User: The target is the putative glyoxalase superfamily protein PhnB, from the Bacteroidota/Chlorobiota group.

Target sequence: MESLSPNFFVNNITETIEFYKLLGFNTIMTVPEEGVDYIWAMMSNGNVNLMFQTFESLGNELPEVTRTDGGSLLLYIKLKGIRDFFETIKDKVTILKGLEKTFYGATEFSIKDINGYVLTFAEDE

Starting binder: SRREELMAAFKRLADLYLKYRAEGDPKRARAFRAAMENFIAVMGDATEEDVEEARRILEELSQ

This is the structural model for those sequences.
């Protein structure tokens, strides 16, 4: 395996872009390129690339993909400077679990994004 | 049309792939290549003709 780029299904691309900008992601591309009725976007932060797509634009493709908010997955995201990152965003997002140190030596916290997806951020000590 | 927008978007992804490949950024280039391959597979409005055109573009880029 060489890479992973999650494709999240959402109802509103513009609202999703604005949320992920709070997490430090930058927009790389949208479809359509202009306007406000986007069906797809790619965003990045360092080595992390995320794609977002509307449920509508998927249509009947991949019927095994659940058409509900949040799905049953969690993204585990490694970064540096987690305490400063947490302080920057903690009052802007839904915190599911606050900063804690795990027995295996990571500092972690978890959030729910605007679409119901769970993100856990972690830094190794 | 939607079909034209989808193929235009696919070609923009191809241009970004080629750009980052030429700039020597292989991680970003691979991300755009993967996005191209995924894009046509997940768009419900993509026709069989769109899929075939996307395959030709991907094959050309692999040369």
């Amino acid at each position: 395996m060489e890479s992973l780029s999650p494709n999240f299904f959402v109802n509103n691309i513009t609202e999703t872009i604005e949320f992920y900008k709070l997490l430090g992601f930058n927009t790389i591309m949208t479809v359509p390129e202009e306007g406000v009725d986007y069906i797809w976007a790619m965003m990045s932060n360092g080595n992390v690339n995320l794609m977002f797509q509307t449920f509508e634009s998927l249509g009947n493709e991949l019927p095994e993909v659940t058409r509900t908010d949040g799905g049953s997955l969690l993204l585990y995201i490694k970064l540096k400077g987690i305490r400063d990152f947490f302080e920057t965003i903690k009052d802007k997002v839904t915190i599911l679990k606050g900063l804690e140190k795990t027995f295996y030596g990571a500092t972690e916290f978890s959030i729910k994004d605007i679409n119901g997806y769970v993100l856990t951020f972690a830094e190794d000590e | 049309s939607r079909r034209e927008e989808l193929m235009a978007a696919f070609k923009r992804l191809a241009d970004l792939y080629l750009k980052y490949r030429a700039e020597g950024d292989p991680k970003r280039a691979r991300a755009f290549r993967a996005a191209m391959e995924n894009f046509i597979a997940v768009m419900g409005d993509a026709t069989e003709e769109d899929v075939e055109e996307a395959r030709r573009i991907l094959e050309e880029l692999s040369q």

Reply: All structures and binding effects here are computational estimates, untested by experiment.

User: The first step changes the binder's glycine 44 to serine. This loop glycine shares a backbone hydrogen bond with the target's Ser57. What happens?

Reply: Computed binding goes down, so the start remains the running best. The complex cannot be modeled reliably, leaving the cause unclear.

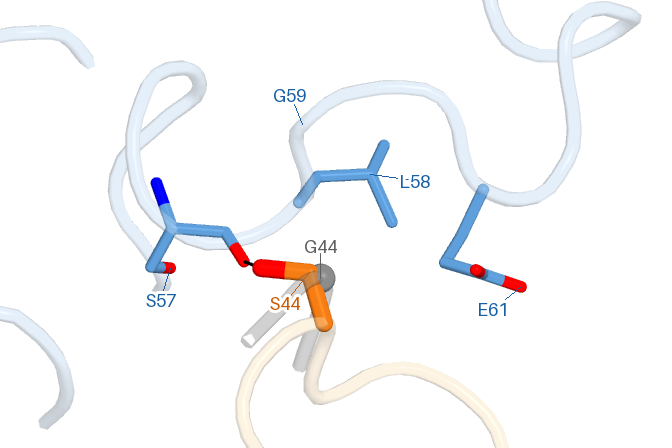
Glycine 44 to serine near the target's Ser57 and Leu58, with the old side chain gray, the new one orange and target residues blue. Only one of the repeated predictions is pictured each time, with dashes for its possible hydrogen bonds; the text follows the consensus of the predictions, so the two can differ.

User: Next come leucine 6 to alanine, leucine 16 to alanine and phenylalanine 32 to methionine. The leucines graze the target's Ile39 and Met29, respectively, while Phe32 rests against its Ile28 and Met42.

Reply: The predicted effect is negative, and the set is dropped. No dependable placement emerges. Lost hydrophobic bulk may matter, but no single change can be blamed.

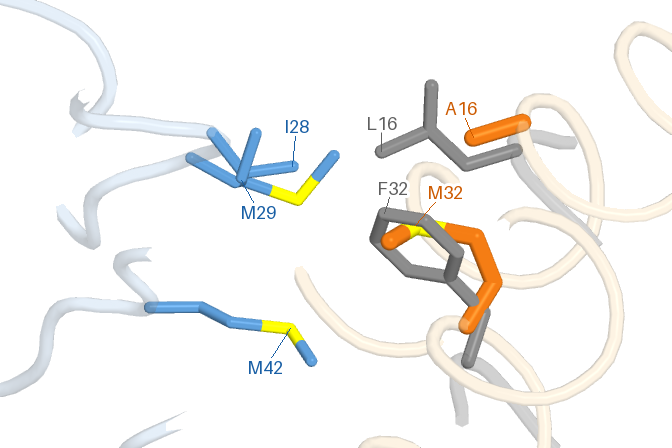
Phenylalanine 32 to methionine and leucine 16 to alanine, with the target's Ile28, Met29 and Met42.

User: What about alanine 31 to isoleucine? In the second helix, the alanine just brushes the target's Met42 and Asn49.

Reply: The design is predicted to bind more tightly and becomes the running best. Ile31 settles against the target's Asn49, probably filling space that a methyl group leaves empty.

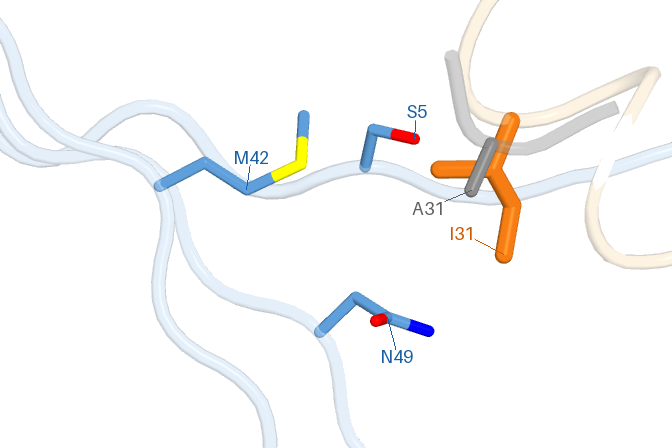
Alanine 31 to isoleucine beside the target's Met42 and Asn49.

User: And valine 42 to alanine? The valine, in the second helix, touches the target's Gln53 and hydrogen-bonds to it through the backbone.

Reply: Computed binding goes down sharply, so valine stays. The binder's position becomes uncertain. This particular design may depend on the valine's packing, though there are no reliable contacts to confirm it.

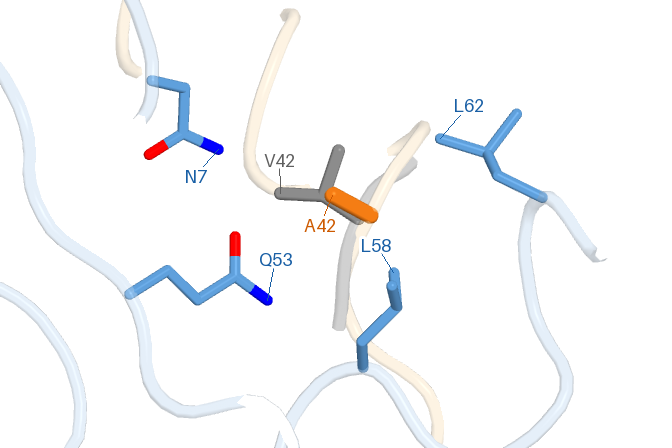
Valine 42 to alanine near the target's Gln53 and Leu58.

User: Now alanine 54 to methionine, in the third helix, where the alanine makes no consistent contact with the target.

Reply: The predicted effect is positive, and Met54 joins the running best. It also stays off the target, but contacts appear elsewhere: the binder's Leu6, Ile31 and Val42 meet the target's Ile39, Met42 and Leu58, respectively. Methionine may act indirectly, by adjusting how the helices sit together.

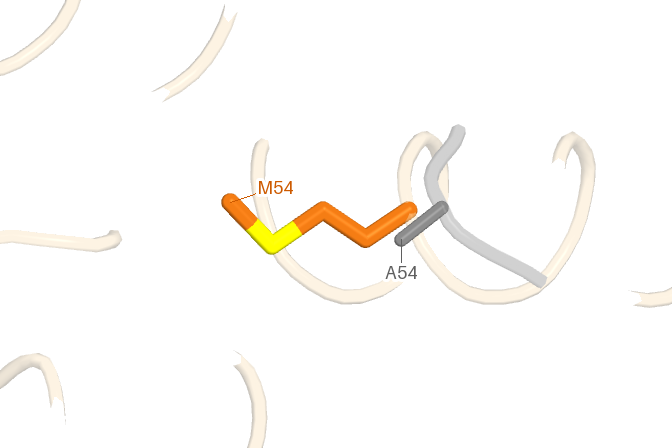
Alanine 54 to methionine, with no target residue close enough to draw.

User: This step combines alanine 9 to valine, isoleucine 31 to leucine and methionine 43 to asparagine. On the target, Ala9 touches Val31, Ile31 touches Met42 and Asn49, and Met43 touches Trp40 and Gln53.

Reply: This version is predicted to bind far more weakly and is discarded. It has no trustworthy modeled arrangement. Crowding at position 9, a different shape at 31 or a polar group at 43 could each contribute.

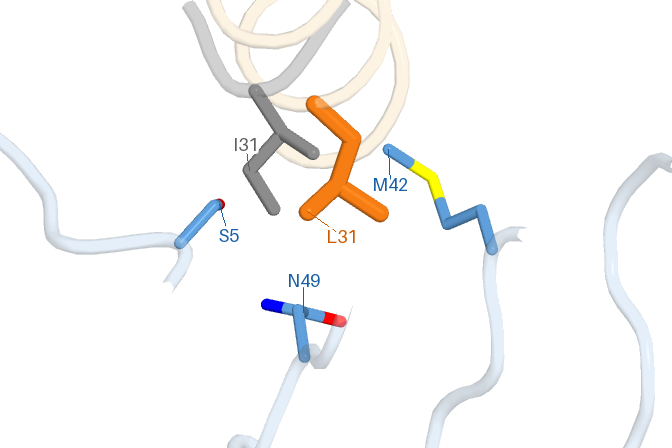
Isoleucine 31 to leucine beside the target's Met42 and Asn49.

User: How about arginine 2 to tyrosine, leucine 6 to isoleucine and glycine 44 to serine? Arg2 forms a salt bridge with the target's Glu56, both Arg2 and Leu6 touch its Ile39, and Gly44 bonds to its Ser57 backbone.

Reply: Computed binding goes up, and all three enter the running best. Tyr2 gives up the salt bridge but lies against the target's Pro32 and Ile39 and hydrogen-bonds to its Asp37 backbone. Ile6 still meets Ile39. Ser44 keeps the backbone bond and also reaches the Ser57 backbone with its hydroxyl. The binder's Asp45 no longer sits near the like-charged target Glu56. Any of these could help, and since serine alone was unfavorable earlier, its value may depend on its surroundings.

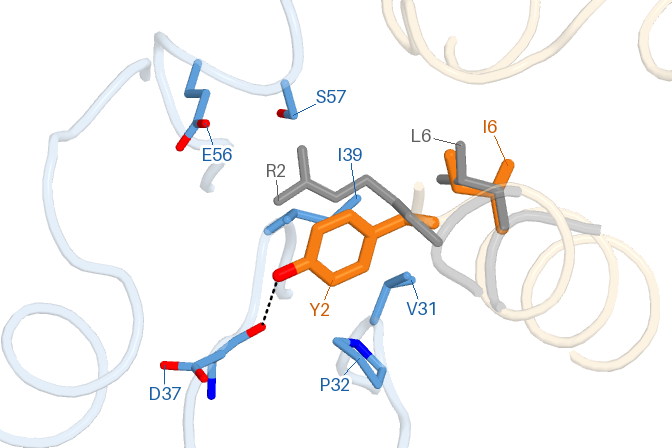
Arginine 2 to tyrosine and leucine 6 to isoleucine, with the target's Pro32, Asp37, Ile39 and Glu56.

User: What does glutamate 5 to aspartate do? This first-helix glutamate leans on the target's Pro32.

Reply: Computed binding is essentially unchanged, and Glu5 stays. Aspartate keeps both the charge and the Pro32 contact, suggesting that the extra length matters little.

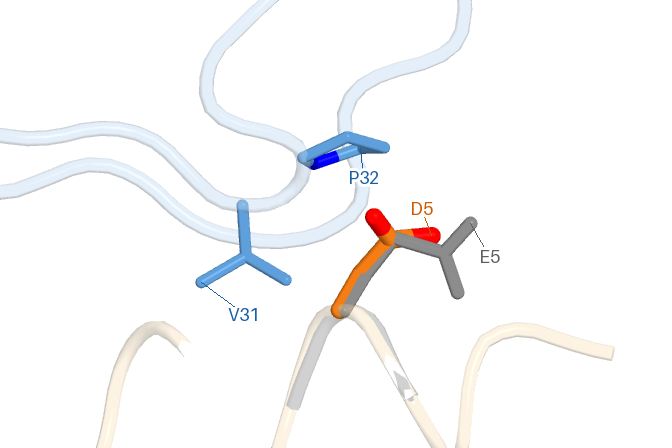
Glutamate 5 to aspartate near the target's Val31 and Pro32.

User: And arginine 28 to lysine, in the second helix? The arginine has no lasting contact with the target.

Reply: The predicted effect is neutral, so Arg28 remains. Lysine preserves the positive charge and likewise doesn't engage the target.

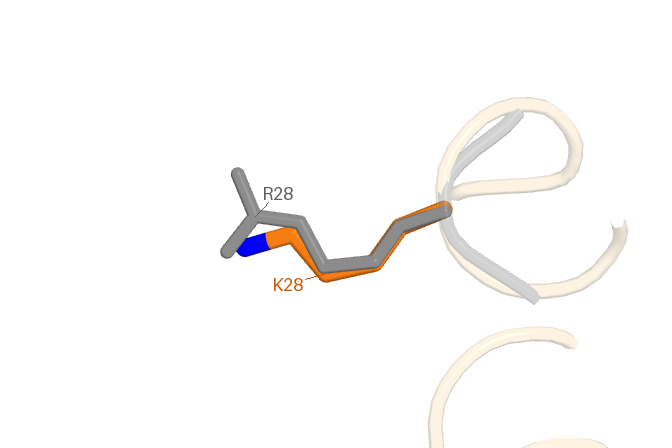
Arginine 28 to lysine, with no target residue within drawing range.

User: Next are glutamate 5 to isoleucine, isoleucine 6 to valine and phenylalanine 32 to valine. On the target, Glu5 meets Pro32, Ile6 meets Ile39, and Phe32 meets Ile28 and Met42.

Reply: The predicted effect is strongly negative, and none is kept. Ile5 still touches Pro32, but Val6 only skims Ile39 and Val32 only skims Met42. The binder's Ile31 loses the target's Met42, and Tyr2 leaves Pro32 and Asp37. New hydrogen bonds, from Tyr2 to the target's Ser57 backbone and Arg12 to its Thr30 backbone, apparently don't make up for the thinner packing.

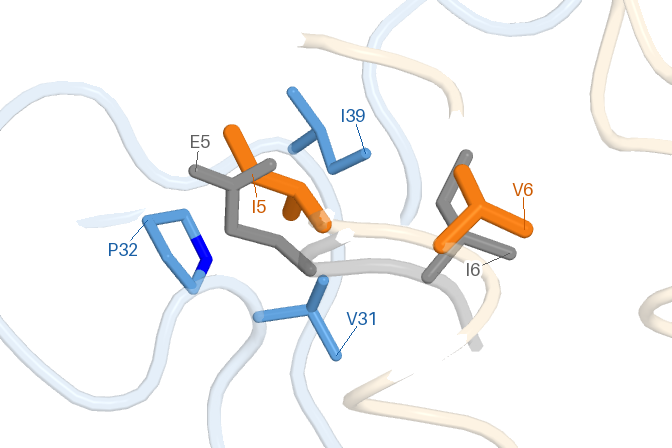
Glutamate 5 to isoleucine and isoleucine 6 to valine, with the target's Val31, Pro32 and Ile39.

User: Consider tyrosine 2 to leucine, alanine 9 to tyrosine and valine 42 to tyrosine. Tyr2 engages the target's Pro32, Asp37 and Ile39, Ala9 its Val31, and Val42 its Gln53 and Leu58.

Reply: Computed binding goes down steeply, leaving the running best as it is. No credible docking is found. Leucine cannot make Tyr2's hydrogen bond, and the new rings may be too bulky, but these effects can't be separated.

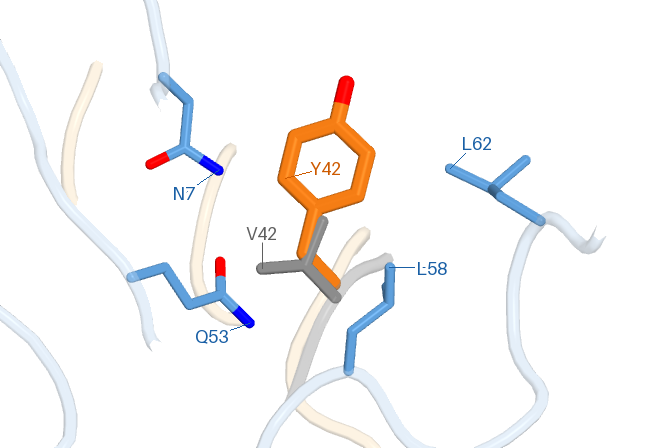
Valine 42 to tyrosine near the target's Gln53, Leu58 and Leu62.

User: What about valine 42 to alanine on the present running best? The valine now touches the target's Leu58 as well as Gln53.

Reply: Computed binding holds about level, and valine is retained. Alanine loses the side-chain packing but keeps the backbone hydrogen bond to Gln53. The same change was very costly earlier, so the changes adopted since may make the binder less reliant on this side chain.

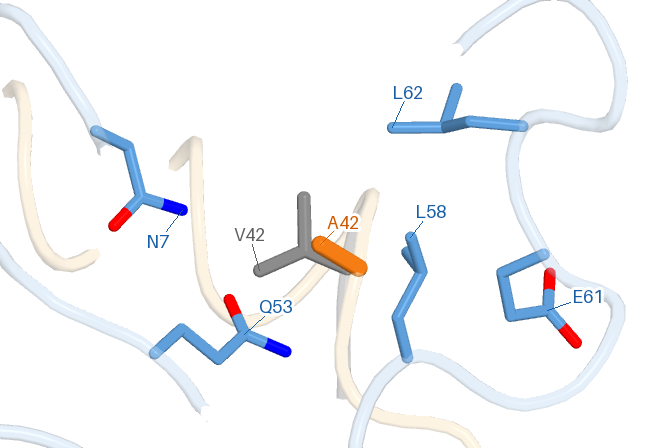
Valine 42 to alanine with the target's Gln53, Leu58 and Glu61.

User: Now glutamate 5 to leucine alone, replacing the residue against the target's Pro32.

Reply: The binder is predicted to bind much more weakly, so Glu5 stays. Leucine touches the target's Val31 and Pro32, but Ile6 loses the target's Ile39, and Tyr2 abandons Pro32 and Asp37 for the Ser57 backbone. The local gain seems to displace its neighbors.

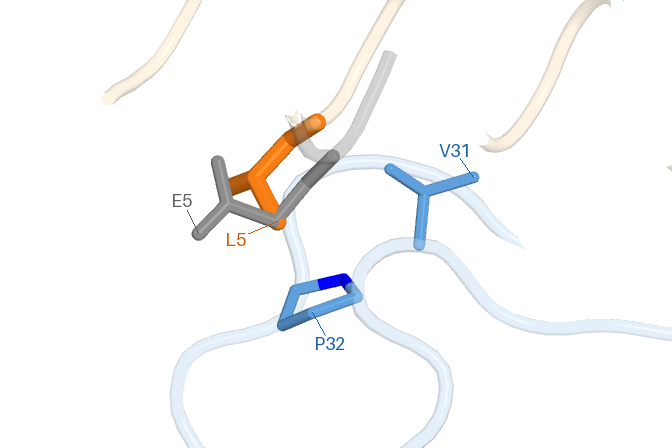
Glutamate 5 to leucine beside the target's Val31 and Pro32.

User: And lysine 27 to glutamate? This lysine, in the second helix, makes no regular contact with the target.

Reply: There is no appreciable predicted effect, and Lys27 is kept. Glutamate also stays clear of the target, which probably explains why reversing the charge matters so little.

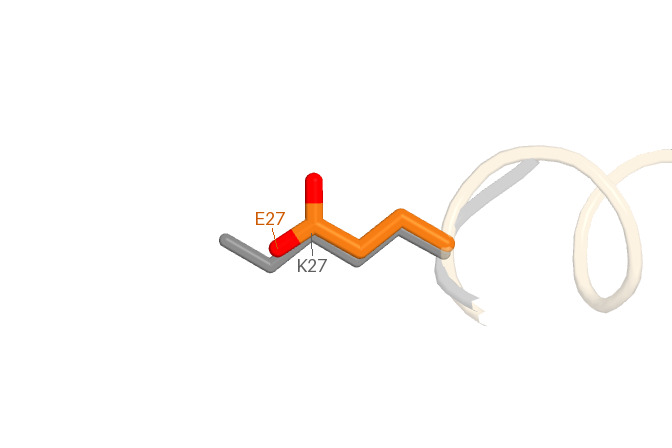
Lysine 27 to glutamate, with no target residue near enough to show.

User: How does glutamate 5 to methionine fare, at that same contact with the target's Pro32?

Reply: Computed binding goes down a long way, and the change is rejected. Methionine spreads over the target's Val31, Pro32 and Ile39, while Tyr2 loses Pro32 and Asp37 and Ile6 loses Ile39. As with leucine, a hydrophobic side chain here appears to compete with its neighbors for the same patch.

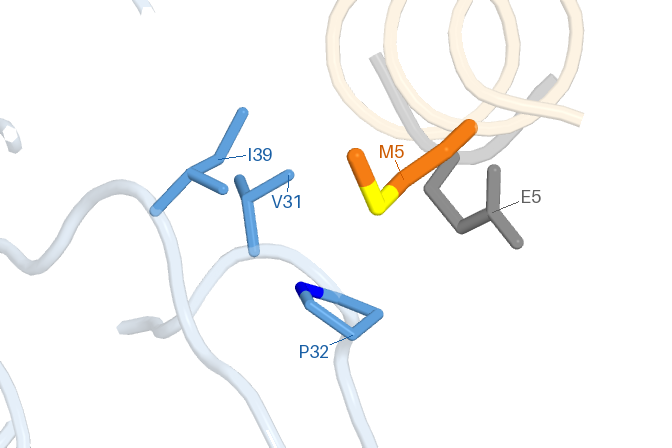
Glutamate 5 to methionine with the target's Val31, Pro32 and Ile39.

User: This step has glutamate 5 to aspartate, asparagine 38 to aspartate and phenylalanine 39 to methionine. Glu5 touches the target's Pro32, Asn38 grazes its Asn7 and Met51, and Phe39 lies against its Val31 and Trp40.

Reply: The predicted effect is negative, so the running best stands. Asp5 keeps Pro32, and Asp38 hydrogen-bonds to Asn7 and touches Met51. Met39 keeps Trp40 but loses Val31. Since Asp5 alone was neutral, the lost ring or the new charge at 38 is the likelier cause.

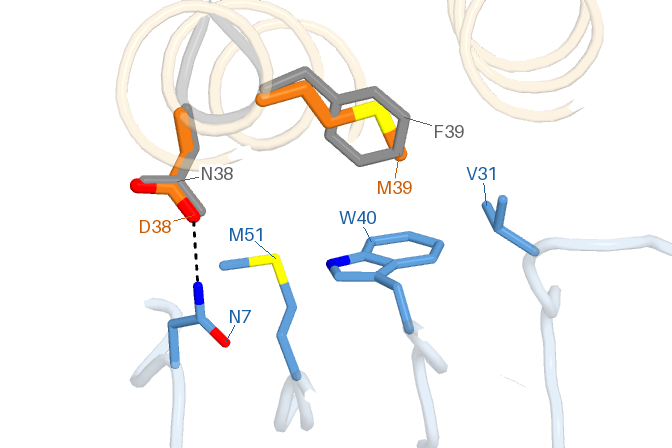
Phenylalanine 39 to methionine and asparagine 38 to aspartate, with the target's Asn7, Val31, Trp40 and Met51.

User: What about serine 44 to isoleucine? The serine hydrogen-bonds to the target's Ser57 backbone through its own backbone and its hydroxyl.

Reply: The result is predicted to bind far more weakly, and Ser44 stays. Isoleucine touches the target's Leu58 and Glu61, and the binder's Asn38 gains contact with the target's Met51, but the bonding to Ser57 disappears. A bulky, branched residue probably keeps this loop from approaching Ser57.

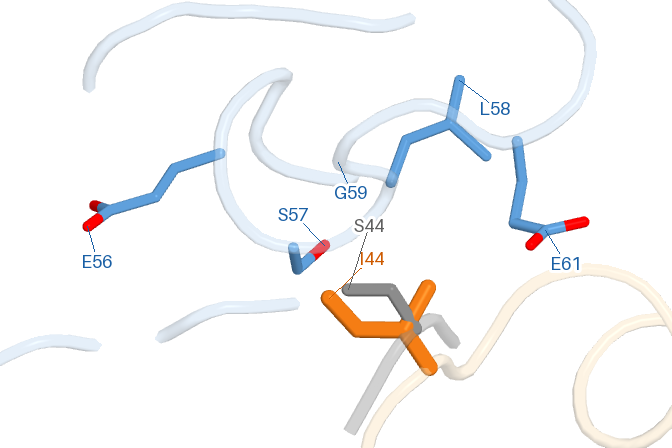
Serine 44 to isoleucine near the target's Ser57, Leu58 and Glu61.

User: Next come tyrosine 2 to asparagine, arginine 12 to tyrosine and valine 42 to leucine. Tyr2 engages the target's Pro32, Asp37 and Ile39. Arg12 touches its Met29 and forms a salt bridge with its Glu33, and Val42 meets its Gln53 and Leu58.

Reply: Computed binding goes down markedly, and the set is dropped. Asn2 retains only Ile39, and Tyr12 only Met29. Leu42 keeps the backbone bond to Gln53 and touches the target's Leu58 and Leu62. Losing the Tyr2 contacts and the salt bridge plausibly hurts, though no change is isolated.

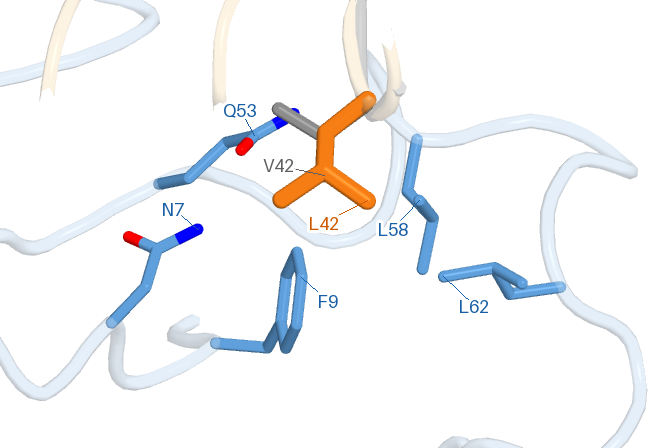
Valine 42 to leucine with the target's Gln53, Leu58 and Leu62.

User: Which design is best overall, and what does this target want?

Reply: The best carries arginine 2 to tyrosine, leucine 6 to isoleucine, alanine 31 to isoleucine, glycine 44 to serine and alanine 54 to methionine. It is predicted to bind far more tightly than the start, with a confidently modeled interface.

Its sequence: SYREEIMAAFKRLADLYLKYRAEGDPKRARIFRAAMENFIAVMSDATEEDVEEMRRILEELSQ

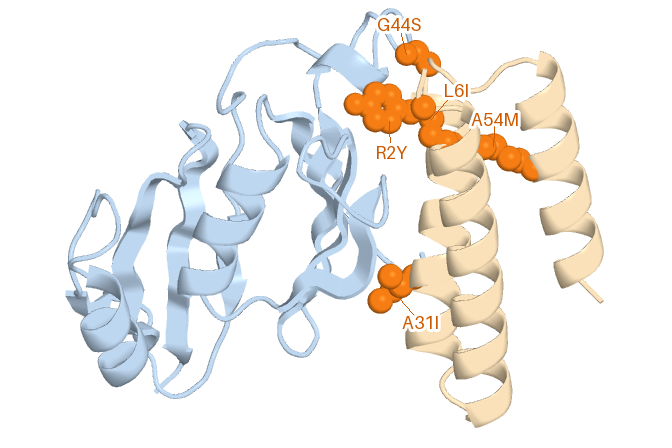
The whole final complex, with the target pale blue, the binder pale orange and side chains that differ from the start as orange spheres.

The predictions favor hydrophobic coverage of the target's strands. The binder's Ile6 covers Ile39, Ala9 meets Val31, Leu13 meets Met29, and Ile31 fills in by Met42 and Asn49. Aromatic Phe32 lies over Ile28 and Met42, Phe39 over Val31 and Trp40, and Met43 against Trp40 and Gln53. Away from the target, Met54 is favored over alanine.

Polar contacts complete the modeled interface: the binder's Tyr2 bonds to the target's Asp37 backbone, Arg12 and Arg30 pair with its Glu33 and Glu2, the Val42 backbone bonds to its Gln53, and a small Ser44 bonds to its Ser57. Position 5 suits an acidic residue, while 27 and 28 tolerate the swaps tried.

The predictions most clearly disfavor leucine or methionine at 5 and isoleucine at 44, where new packing costs existing contacts. Replacing Tyr2, Arg12, Phe32 or Phe39, or enlarging Ala9 or Val42, also looks risky, though that evidence comes only from combined changes.